# Binder design review: a helical minibinder against a chorismate mutase

The target is a chorismate mutase from Carnobacteriaceae, possibly one domain of a longer protein. Enzymes of this family convert chorismate to prephenate on the route to phenylalanine and tyrosine. The binder is a 91-residue, mostly helical minibinder. Structures and binding outcomes here are all computed; none has been measured, and whether any design really binds is unknown.

Target sequence: MLENERKSIDEIDRQLVALFEKRMHVTKKIAQVKSENQLPIYDAVREAAVIDKVIQYLTDDSLSEELSQFYVSLMNISKNYQEKTSK

Starting binder sequence: MDEEVREALDRAAEAIARGDLSEEELRALAEAIMEALEEEYERNGSVDSEGFNDYFLAQKDKSEFRERFRELLKFMEEYIEEKGLEFFSAN

Predicted starting complex, target first:
């Protein structure tokens, strides 16, 4: 039976949503400062550094590719949202 | 990914694989990569962030090779800070 596993996923999803909201708010504040004083030329380096850092948080190294794909999507979603709401 | 950026990254990867790089040599490789990125930006008005990230993810050797690539990224970030061109990436 999978009832306990489904309850576990549901609780995990609540936590993921809360953290997603927090991250979206923080990155929006950063984007407001960026648009006034920063150049986009170096974002590639920062994004690579973010991915390398979050991979280091893993205790299960077999998830590295999956986590990287997740963060690529997350950062793209954040950038698109920031662009949409800054106009 | 831009050809000049990929060539600069390939040179850094080959040098790291040979081993015995000093900190100064690794900084020089980071500088060359940053100059290639700046040239890509001047030509195109943008850089290919996804291709750049994919390169770092594709590095196969986990141990000392990966550690040296982390140092490379760190020096690239320091290059940006030393020029006074900090990004607050919204990522």
């Amino acid at each position: 039976m999978l009832e306990n596993e489904r309850k576990s996923i549901d609780e995990i999803d609540r936590q993921l949503v809360a953290l997603f909201e927090k991250r979206m708010h923080v990155t929006k504040k950063i984007a407001q400062v960026k648009s006034e004083n920063q150049l986009p030329i170096y974002d590639a380096v920062r994004e690579a550094a973010v991915i390398d850092k979050v991979i280091q948080y893993l205790t299960d190294d077999s998830l590295s590719e999956e986590l990287s794909q997740f963060y690529v999507s997350l950062m793209n979603i954040s950038k698109n949202y920031q662009e949409k709401t800054s106009k | 990914m831009d050809e000049e950026v990929r060539e600069a990254l390939d040179r850094a990867a080959e040098a790291i694989a040979r081993g015995d790089l000093s900190e100064e040599e690794l900084r020089a490789l980071a500088e060359a990569i940053m100059e290639a990125l700046e040239e890509e930006y001047e030509r195109n008005g943008s850089v290919d962030s996804e291709g750049f990230n994919d390169y770092f993810l594709a590095q196969k050797d986990k141990s000392e090779f990966r550690e040296r690539f982390r140092e490379l990224l760190k020096f690239m970030e320091e290059y940006i800070e030393e020029k006074g061109l900090e990004f607050f990436s919204a990522n």

The site is mostly helical. Its center is the target stretch Asp43 to Gln56, where small and greasy residues (Ala44, Val45, Ala48, Ala49, Ile51, Ile55) alternate with charged ones (Arg46, Glu47, Asp52). On one side lies a loop from Lys34 to Tyr42; on the other, a helical face with Ser64, Glu65, Ser68, Val72 and Asn76. The binder covers this with helices 2, 3 and 4 and a C-terminal loop.

Each round changes the current lead, which at first is the starting design. A variant replaces the lead only if it is predicted to bind better.

## Round 1: F87Y

Phe87 sits in the binder's C-terminal loop, against the target's Tyr42 and Arg46. The mutation keeps the aromatic ring and adds a hydroxyl. Its predicted consequence for complex formation is no difference, so the starting design remains the lead. Tyr87 leaves both old partners and only grazes the target's Lys34. Losing those contacts at no predicted cost suggests that they contribute little.

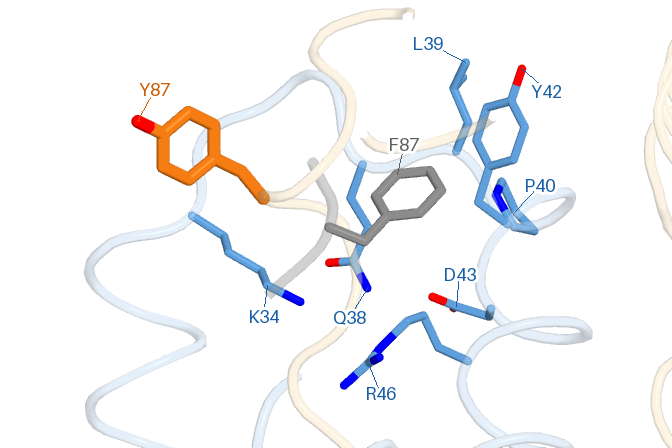
F87Y, with the old side chain in gray, the new one in orange and target residues in blue, including Lys34, Tyr42 and Arg46. Dashes in these pictures mark polar contacts in a single prediction; the text counts only contacts that most of the models share.

## Round 2: K62V

Lys62 is on binder helix 3 and has no lasting contact with the target. The mutation swaps a long charged side chain for a short greasy one. Adding K62V to the binder should make binding no different, and the lead stays. Val62 also makes no lasting contact, which probably accounts for the result: neither side chain takes part in the interface.

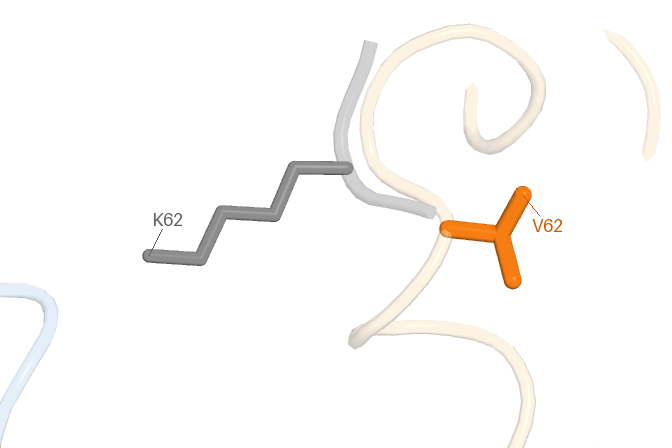
K62V, with the old binder laid onto the new pose; no target residue is close enough to be drawn.

## Round 3: E38S

Glu38, on binder helix 2, packs against the target's Ile41 and hydrogen-bonds to Tyr42. Serine is smaller and uncharged. The complex formed by the target and the E38S binder is likely no different from that of the current lead, which is kept. Ser38 makes only slight contact with Ile41, the bond to Tyr42 is gone, and the binder's Glu77 no longer packs on Ala49. The contacts do not explain why these losses cost nothing in the prediction.

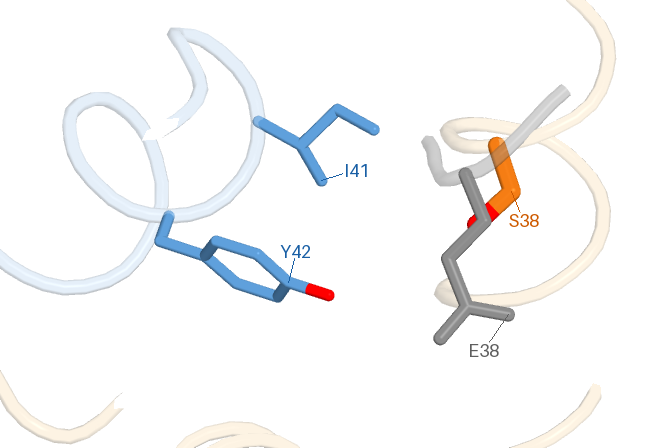
E38S near the target's Ile41 and Tyr42.

## Round 4: L85F

Leu85, in the C-terminal loop, packs on the target's Tyr42. Phenylalanine offers a larger, flatter greasy surface. What L85F does to predicted binding, relative to the current lead, is essentially nothing, and the lead does not change. Phe85 reaches Asn37 and Leu39 as well as Tyr42, and the backbone of the binder's Gly84 gains a hydrogen bond to Asn37. More contact at this loop apparently need not mean a better predicted complex.

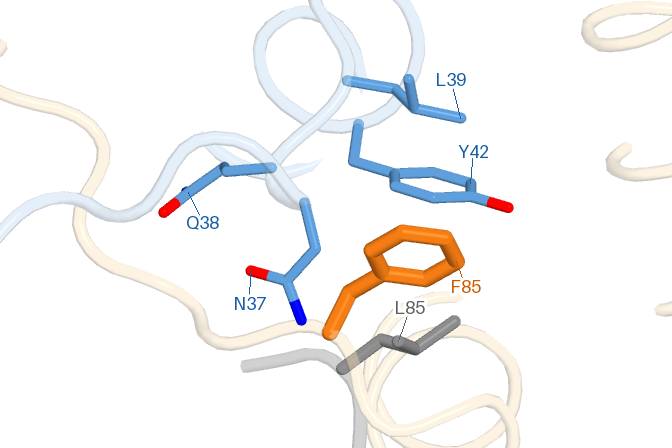
L85F beside the target's Asn37, Gln38, Leu39 and Tyr42.

## Round 5: F88E

Phe88, also in the C-terminal loop, packs on the target's Ile30 and Gln38. The mutation replaces a greasy ring with a negative charge. Predicted binding affinity following F88E turns out higher, and this variant becomes the current lead.

Glu88 packs on Gln38 and Pro40, and its backbone hydrogen-bonds to Asp43, although its charge lies near that like-charged residue. Nearby, Leu85 now packs on Leu39, while Glu86 packs on Gln38 and pairs backbone to backbone with Asn37. Two contacts disappear: the salt bridge from Glu77 to Arg46 and the bond from the backbone of Ala90 to Gln82. The gain may come from the resettled loop rather than from the new charge.

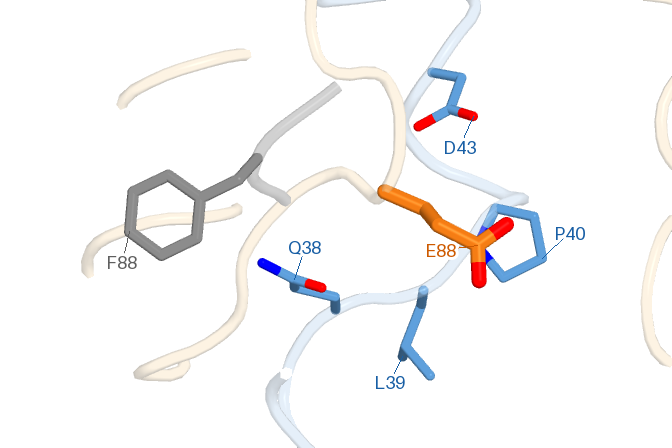
F88E, with the old binder laid onto the new pose, near the target's Gln38, Leu39, Pro40 and Asp43.

## Round 6: L73Y + E86M

Leu73, on binder helix 4, packs on the target's Ala48 and Asp52. Glu86, in the C-terminal loop, packs on Gln38 and pairs through its backbone with Asn37 and Leu39. One mutation brings in a bulky polar aromatic, the other removes a charge. Together they are predicted to bring a loss in complex formation, and the F88E design stays in the lead.

Tyr73 shifts to Val45 and Ala49, and Met86 finds no lasting contact. The binder's Asn53 gains a hydrogen bond to the backbone of Ala48 and Phe56 packs on Ala48, but Ser89 loses its bonds to Asp43 and Glu47. Tyrosine may be too large for Leu73's place, though this pair cannot say which mutation matters.

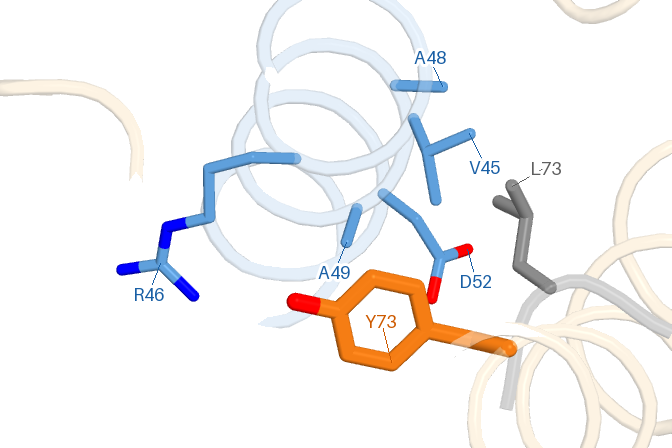
L73Y near the target's Val45, Arg46, Ala48, Ala49 and Asp52.

## Round 7: L37I + I80W

Leu37, on binder helix 2, lightly touches the target's Ile41 and Val45. Ile80, on helix 4, packs on Tyr42 and Val45. The first mutation only reshapes a greasy side chain; the second puts in a much larger one. Adding both to the binder should make binding far weaker, so the lead is unchanged.

The model does not settle on a placement for this variant, so there are no new contacts to read. The bulk of tryptophan is the likelier problem, but the two mutations are not separated.

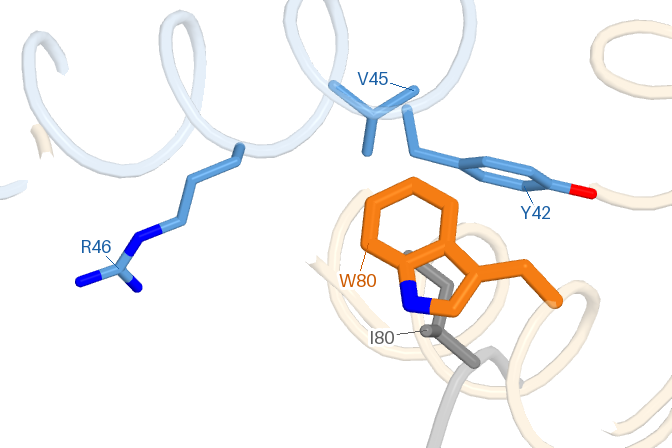
I80W near the target's Tyr42, Val45 and Arg46.

## Round 8: F52R

Phe52, on binder helix 3, packs on the target's Ala44 and Val45. Arginine replaces its ring with a long, positively charged chain. The complex formed by the target and the F52R binder is likely much looser than with the current lead, which is retained. Again the model finds no dependable placement. A charge facing small greasy residues, with the aromatic packing gone, is a plausible cause.

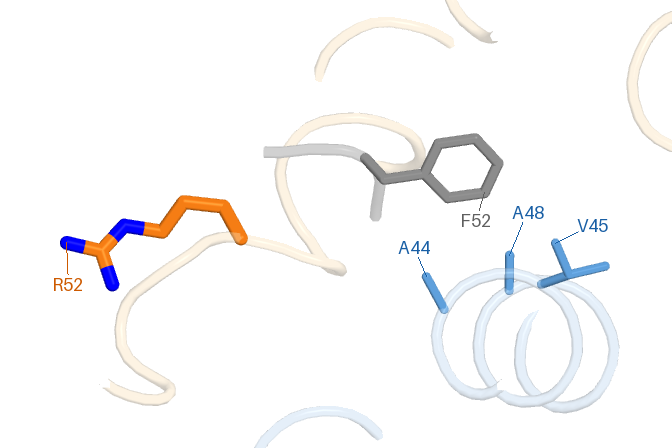
F52R, with the variant laid onto the earlier design's pose, near the target's Ala44, Val45 and Ala48.

## Round 9: L57F

Leu57, on binder helix 3, touches only the target's Ser68. Phenylalanine is larger and still greasy. What L57F does to predicted binding, relative to the current lead, is improve it, and the variant takes over as lead.

Phe57 packs on Ala48, Ile51 and Ile55 while keeping Ser68. Around it, Ser49 gains a hydrogen bond to the backbone of Ala44, and Glu50 packs on Val72 and bonds to Asn76. Phe52 gives up Val45, and Phe87 gives up Asp43. The likely reason is size: the ring covers greasy target surface that leucine leaves untouched.

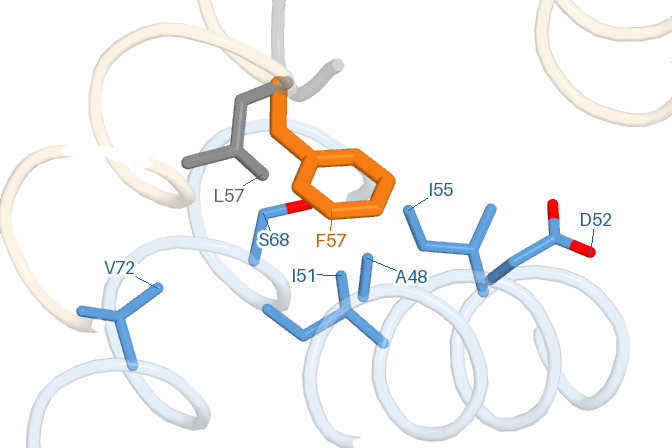
L57F among the target's Ala48, Ile51, Asp52, Ile55, Ser68 and Val72.

## Round 10: M34F + E86V

Met34, on binder helix 2, packs on the target's Tyr42 and Val45. Glu86 again packs on Gln38 and pairs through its backbone with Asn37 and Leu39. Both mutations install greasy side chains, one aromatic and one short. Predicted binding affinity following the pair turns out much lower, and the L57F design remains the lead.

Phe34 keeps both of Met34's partners, whereas Val86 only brushes Arg46. Leu37 gains packing on Ile41 and Asn91 a bond to Ser78. Lost are Glu38's bond to Tyr42, Ser49's bond to the backbone of Ala44, and the salt bridge from the binder's Arg66 to the target's Asp61. The lost polar contacts may explain the drop, but it cannot be assigned to either mutation.

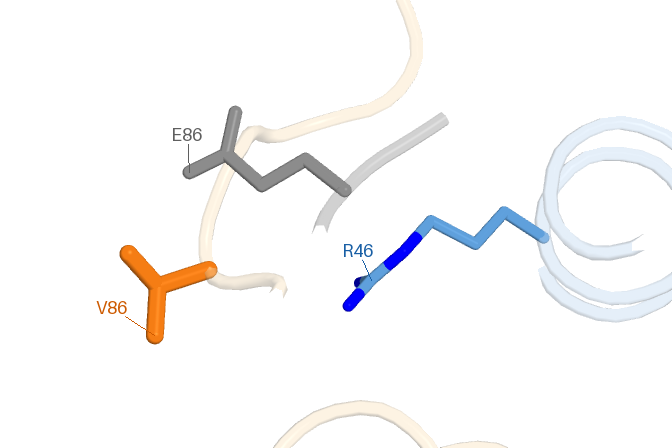
E86V, with the old binder laid onto the new pose, near the target's Arg46.

## Round 11: L73Y

Leu73 still packs on the target's Ala48 and Asp52. This round makes the tyrosine mutation by itself, on the current lead. Its predicted consequence for complex formation is a large loss, and the lead holds.

Tyr73 packs on Ala49 and Asp52 and even hydrogen-bonds to Asp52, but it no longer packs on Ala48. The added bond evidently does not compensate in the prediction. Tyrosine's extra size and polarity probably suit this spot poorly, and here no second mutation clouds the result.

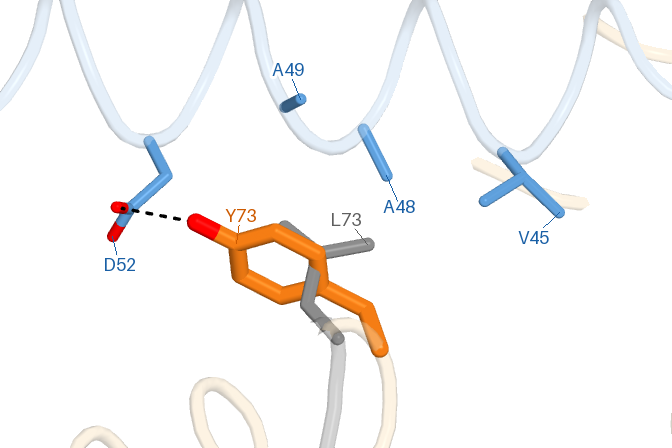
L73Y near the target's Val45, Ala48, Ala49 and Asp52.

## Round 12: S49M

Ser49, on binder helix 3, packs on the target's Ala44 and hydrogen-bonds to its backbone. Methionine is longer and cannot make that side-chain bond. Adding S49M to the binder should make binding far weaker, and the lead is not replaced.

Met49 packs on Asp43 and Ala44. Its neighbors lose ground: Asn53 drops its bond to the backbone of Ala44 and its packing on Ala48, and Glu50 leaves Asn76. A small polar residue probably lets helix 3 sit close here, where a larger one disturbs it.

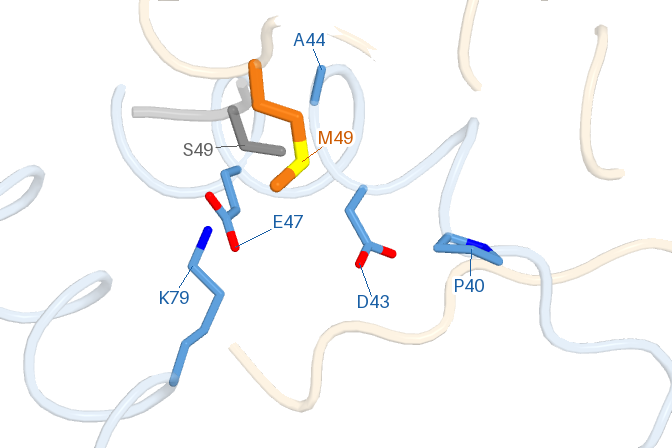
S49M near the target's Pro40, Asp43, Ala44, Glu47 and Lys79.

## Round 13: F87K

Phe87, in the C-terminal loop, packs on the target's Tyr42 and Arg46. Lysine trades the ring for a flexible positive charge. The complex formed by the target and the F87K binder is likely tighter than with the current lead, and this variant becomes the new one.

Lys87 itself has only a faint contact with Arg46, which carries the same charge. The gains are elsewhere: Glu38 and Tyr79 pack on Tyr42, and Glu86 forms a salt bridge with Lys34. In exchange, Glu86 loses its backbone pairing with Asn37 and Leu39, and Glu88 leaves Gln38. The benefit seems indirect, and the contacts do not fully explain it.

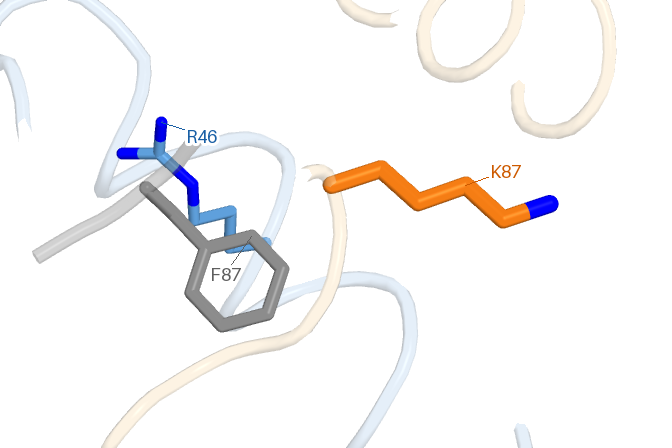
F87K, with the old binder laid onto the new pose, near the target's Arg46.

## Round 14: F57I + D61L

Phe57 packs on the target's Ala48, Ile51, Asp52, Ile55 and Ser68. The binder's Asp61, one turn further along helix 3, packs on Glu65 and hydrogen-bonds to Ser68. The mutations shrink the first side chain and make the second greasy. What the double variant does to predicted binding, relative to the current lead, is reduce it, and the F87K design stays in place.

Ile57 keeps only Ile51 and Ser68. Leu61 packs on Ser64 and Glu65 without the bond to Ser68. Asn53 gains a bond to the backbone of Ala48, while Glu50 leaves Asn76. Lost greasy coverage and a lost polar contact both fit the result, in unknown shares.

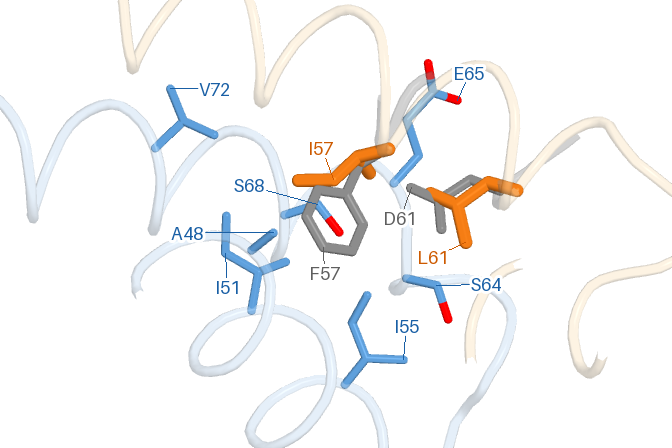
F57I and D61L near the target's Ala48, Ile51, Ile55, Ser64, Glu65, Ser68 and Val72.

## Round 15: K60F + A90F

Lys60, on binder helix 3, forms a salt bridge with the target's Asp52. Ala90, near the end of the C-terminal loop, packs on Ile30 and Ala31. Both become phenylalanine, one at the cost of a charge. Predicted binding affinity following the pair turns out higher, and the double variant becomes the current lead.

Phe60 packs on Ile55, and Phe90 holds Ile30 and Ala31 while adding Gln38. Leu85 packs on Asn37, Glu86 regains its backbone pairing with Asn37, and Asn91 bonds to Glu47. Glu86's salt bridge with Lys34 is lost. Wider greasy contact is the likely reason, though the two mutations share the credit.

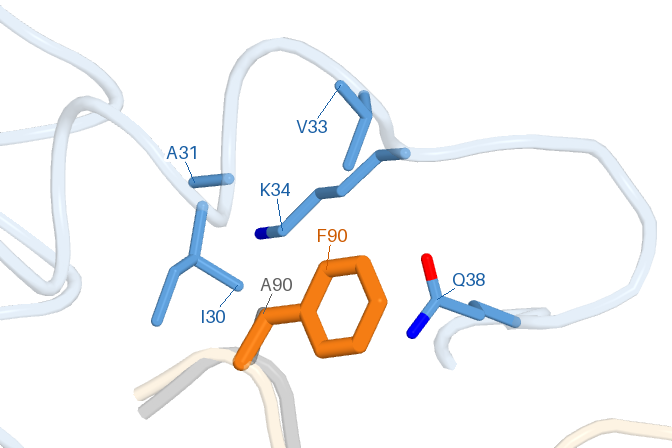
A90F near the target's Ile30, Ala31, Val33, Lys34 and Gln38.

## Round 16: D61K + F90E

The binder's Asp61 hydrogen-bonds to the target's Ser64 and Ser68 and packs on Ser64 and Glu65. Phe90 packs on Ile30, Ala31 and Gln38. One mutation reverses a charge; the other replaces a ring with a charge. Together they are predicted to bring a loss in complex formation, so the lead is kept.

Lys61 forms a salt bridge with Glu65, but Glu90 has no lasting contact. Lys83 and Leu85 both leave Tyr42, and Leu85 also leaves Asn37. Losing the greasy contact at 90 is a likely contributor, but the pair does not isolate it.

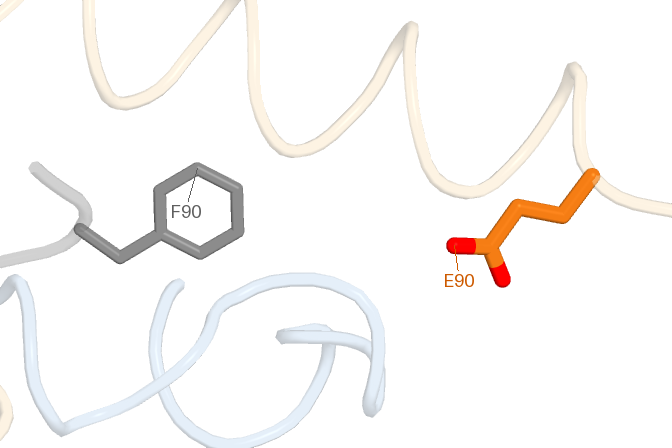
F90E, with the old binder laid onto the new pose; no target residue is close enough to be drawn.

## Round 17: L73S + I80V

Leu73 packs on the target's Ala48 and Asp52, and Ile80 on Tyr42 and Val45. Both side chains are trimmed, and the first also becomes polar. Adding the two mutations to the binder should make binding far weaker, and the lead stands.

Ser73 hardly reaches Ala48, while Val80 keeps both of Ile80's partners. Ser49 turns toward Asp43 and Glu47, losing its bond to the backbone of Ala44. Phe57 leaves Asp52 and Lys83 leaves Tyr42. The gap left at 73 is the more likely cause, though the pair leaves some doubt.

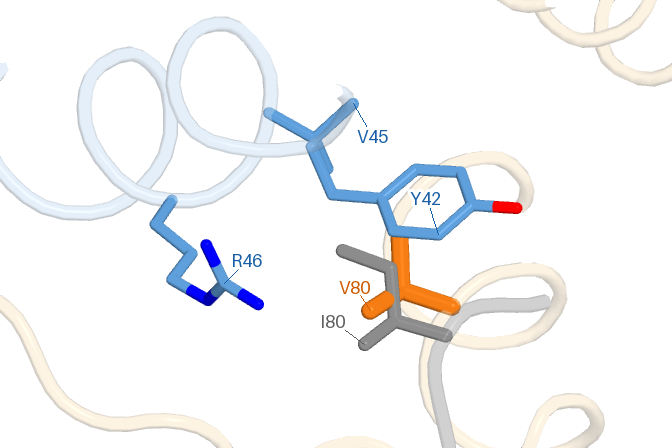
I80V near the target's Tyr42, Val45 and Arg46.

## The final design

The best design overall is the lead from Round 15. It carries F88E, L57F, F87K, K60F and A90F, and is predicted to bind far better than the starting design.

Final binder sequence: MDEEVREALDRAAEAIARGDLSEEELRALAEAIMEALEEEYERNGSVDSEGFNDYFFAQFDKSEFRERFRELLKFMEEYIEEKGLEKESFN

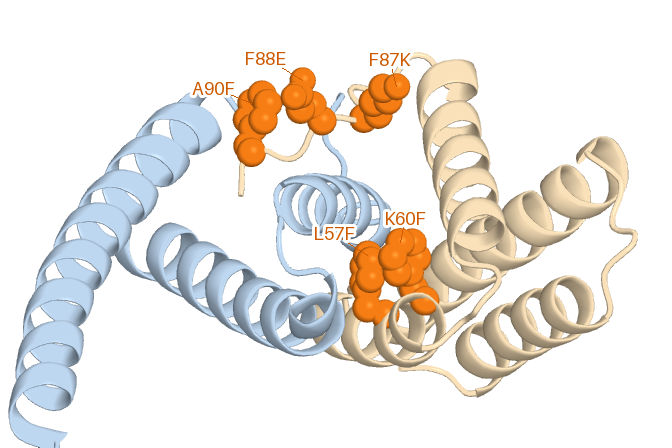
The whole final complex, with the target in pale blue, the binder in pale orange, and the side chains that differ from the start as orange spheres.

## What this target wants from a binder

The predictions favor a greasy core on helices 3 and 4, set against the target's Ala44 to Ile55 stretch. Position 57 wants a phenylalanine, which outdoes leucine; isoleucine loses, though only in a pair. Position 52 should stay aromatic and uncharged. Position 73 wants leucine: tyrosine fails there alone, and serine fails in a pair. Isoleucine at 80 is the safe choice, since tryptophan and valine were tried only alongside other mutations.

Polar side chains matter at the edges of that core. Position 49 needs a small one that can bond to the backbone of Ala44, and methionine should be avoided. Asp61, facing Ser64 and Ser68, is worth keeping, although both of its replacements came in pairs.

In the C-terminal loop, greasy is not always better. The predictions favor glutamate over phenylalanine at 88 and lysine over phenylalanine at 87, for reasons the contacts only partly show. Glu86 is best left alone, as both variants lacking it lose, each with a second mutation present. Phenylalanines at 60 and 90 are favored together, but their separate worth is unknown. Positions 38, 62 and 85 tolerated the single changes tried on the starting design, so they offer room for other needs.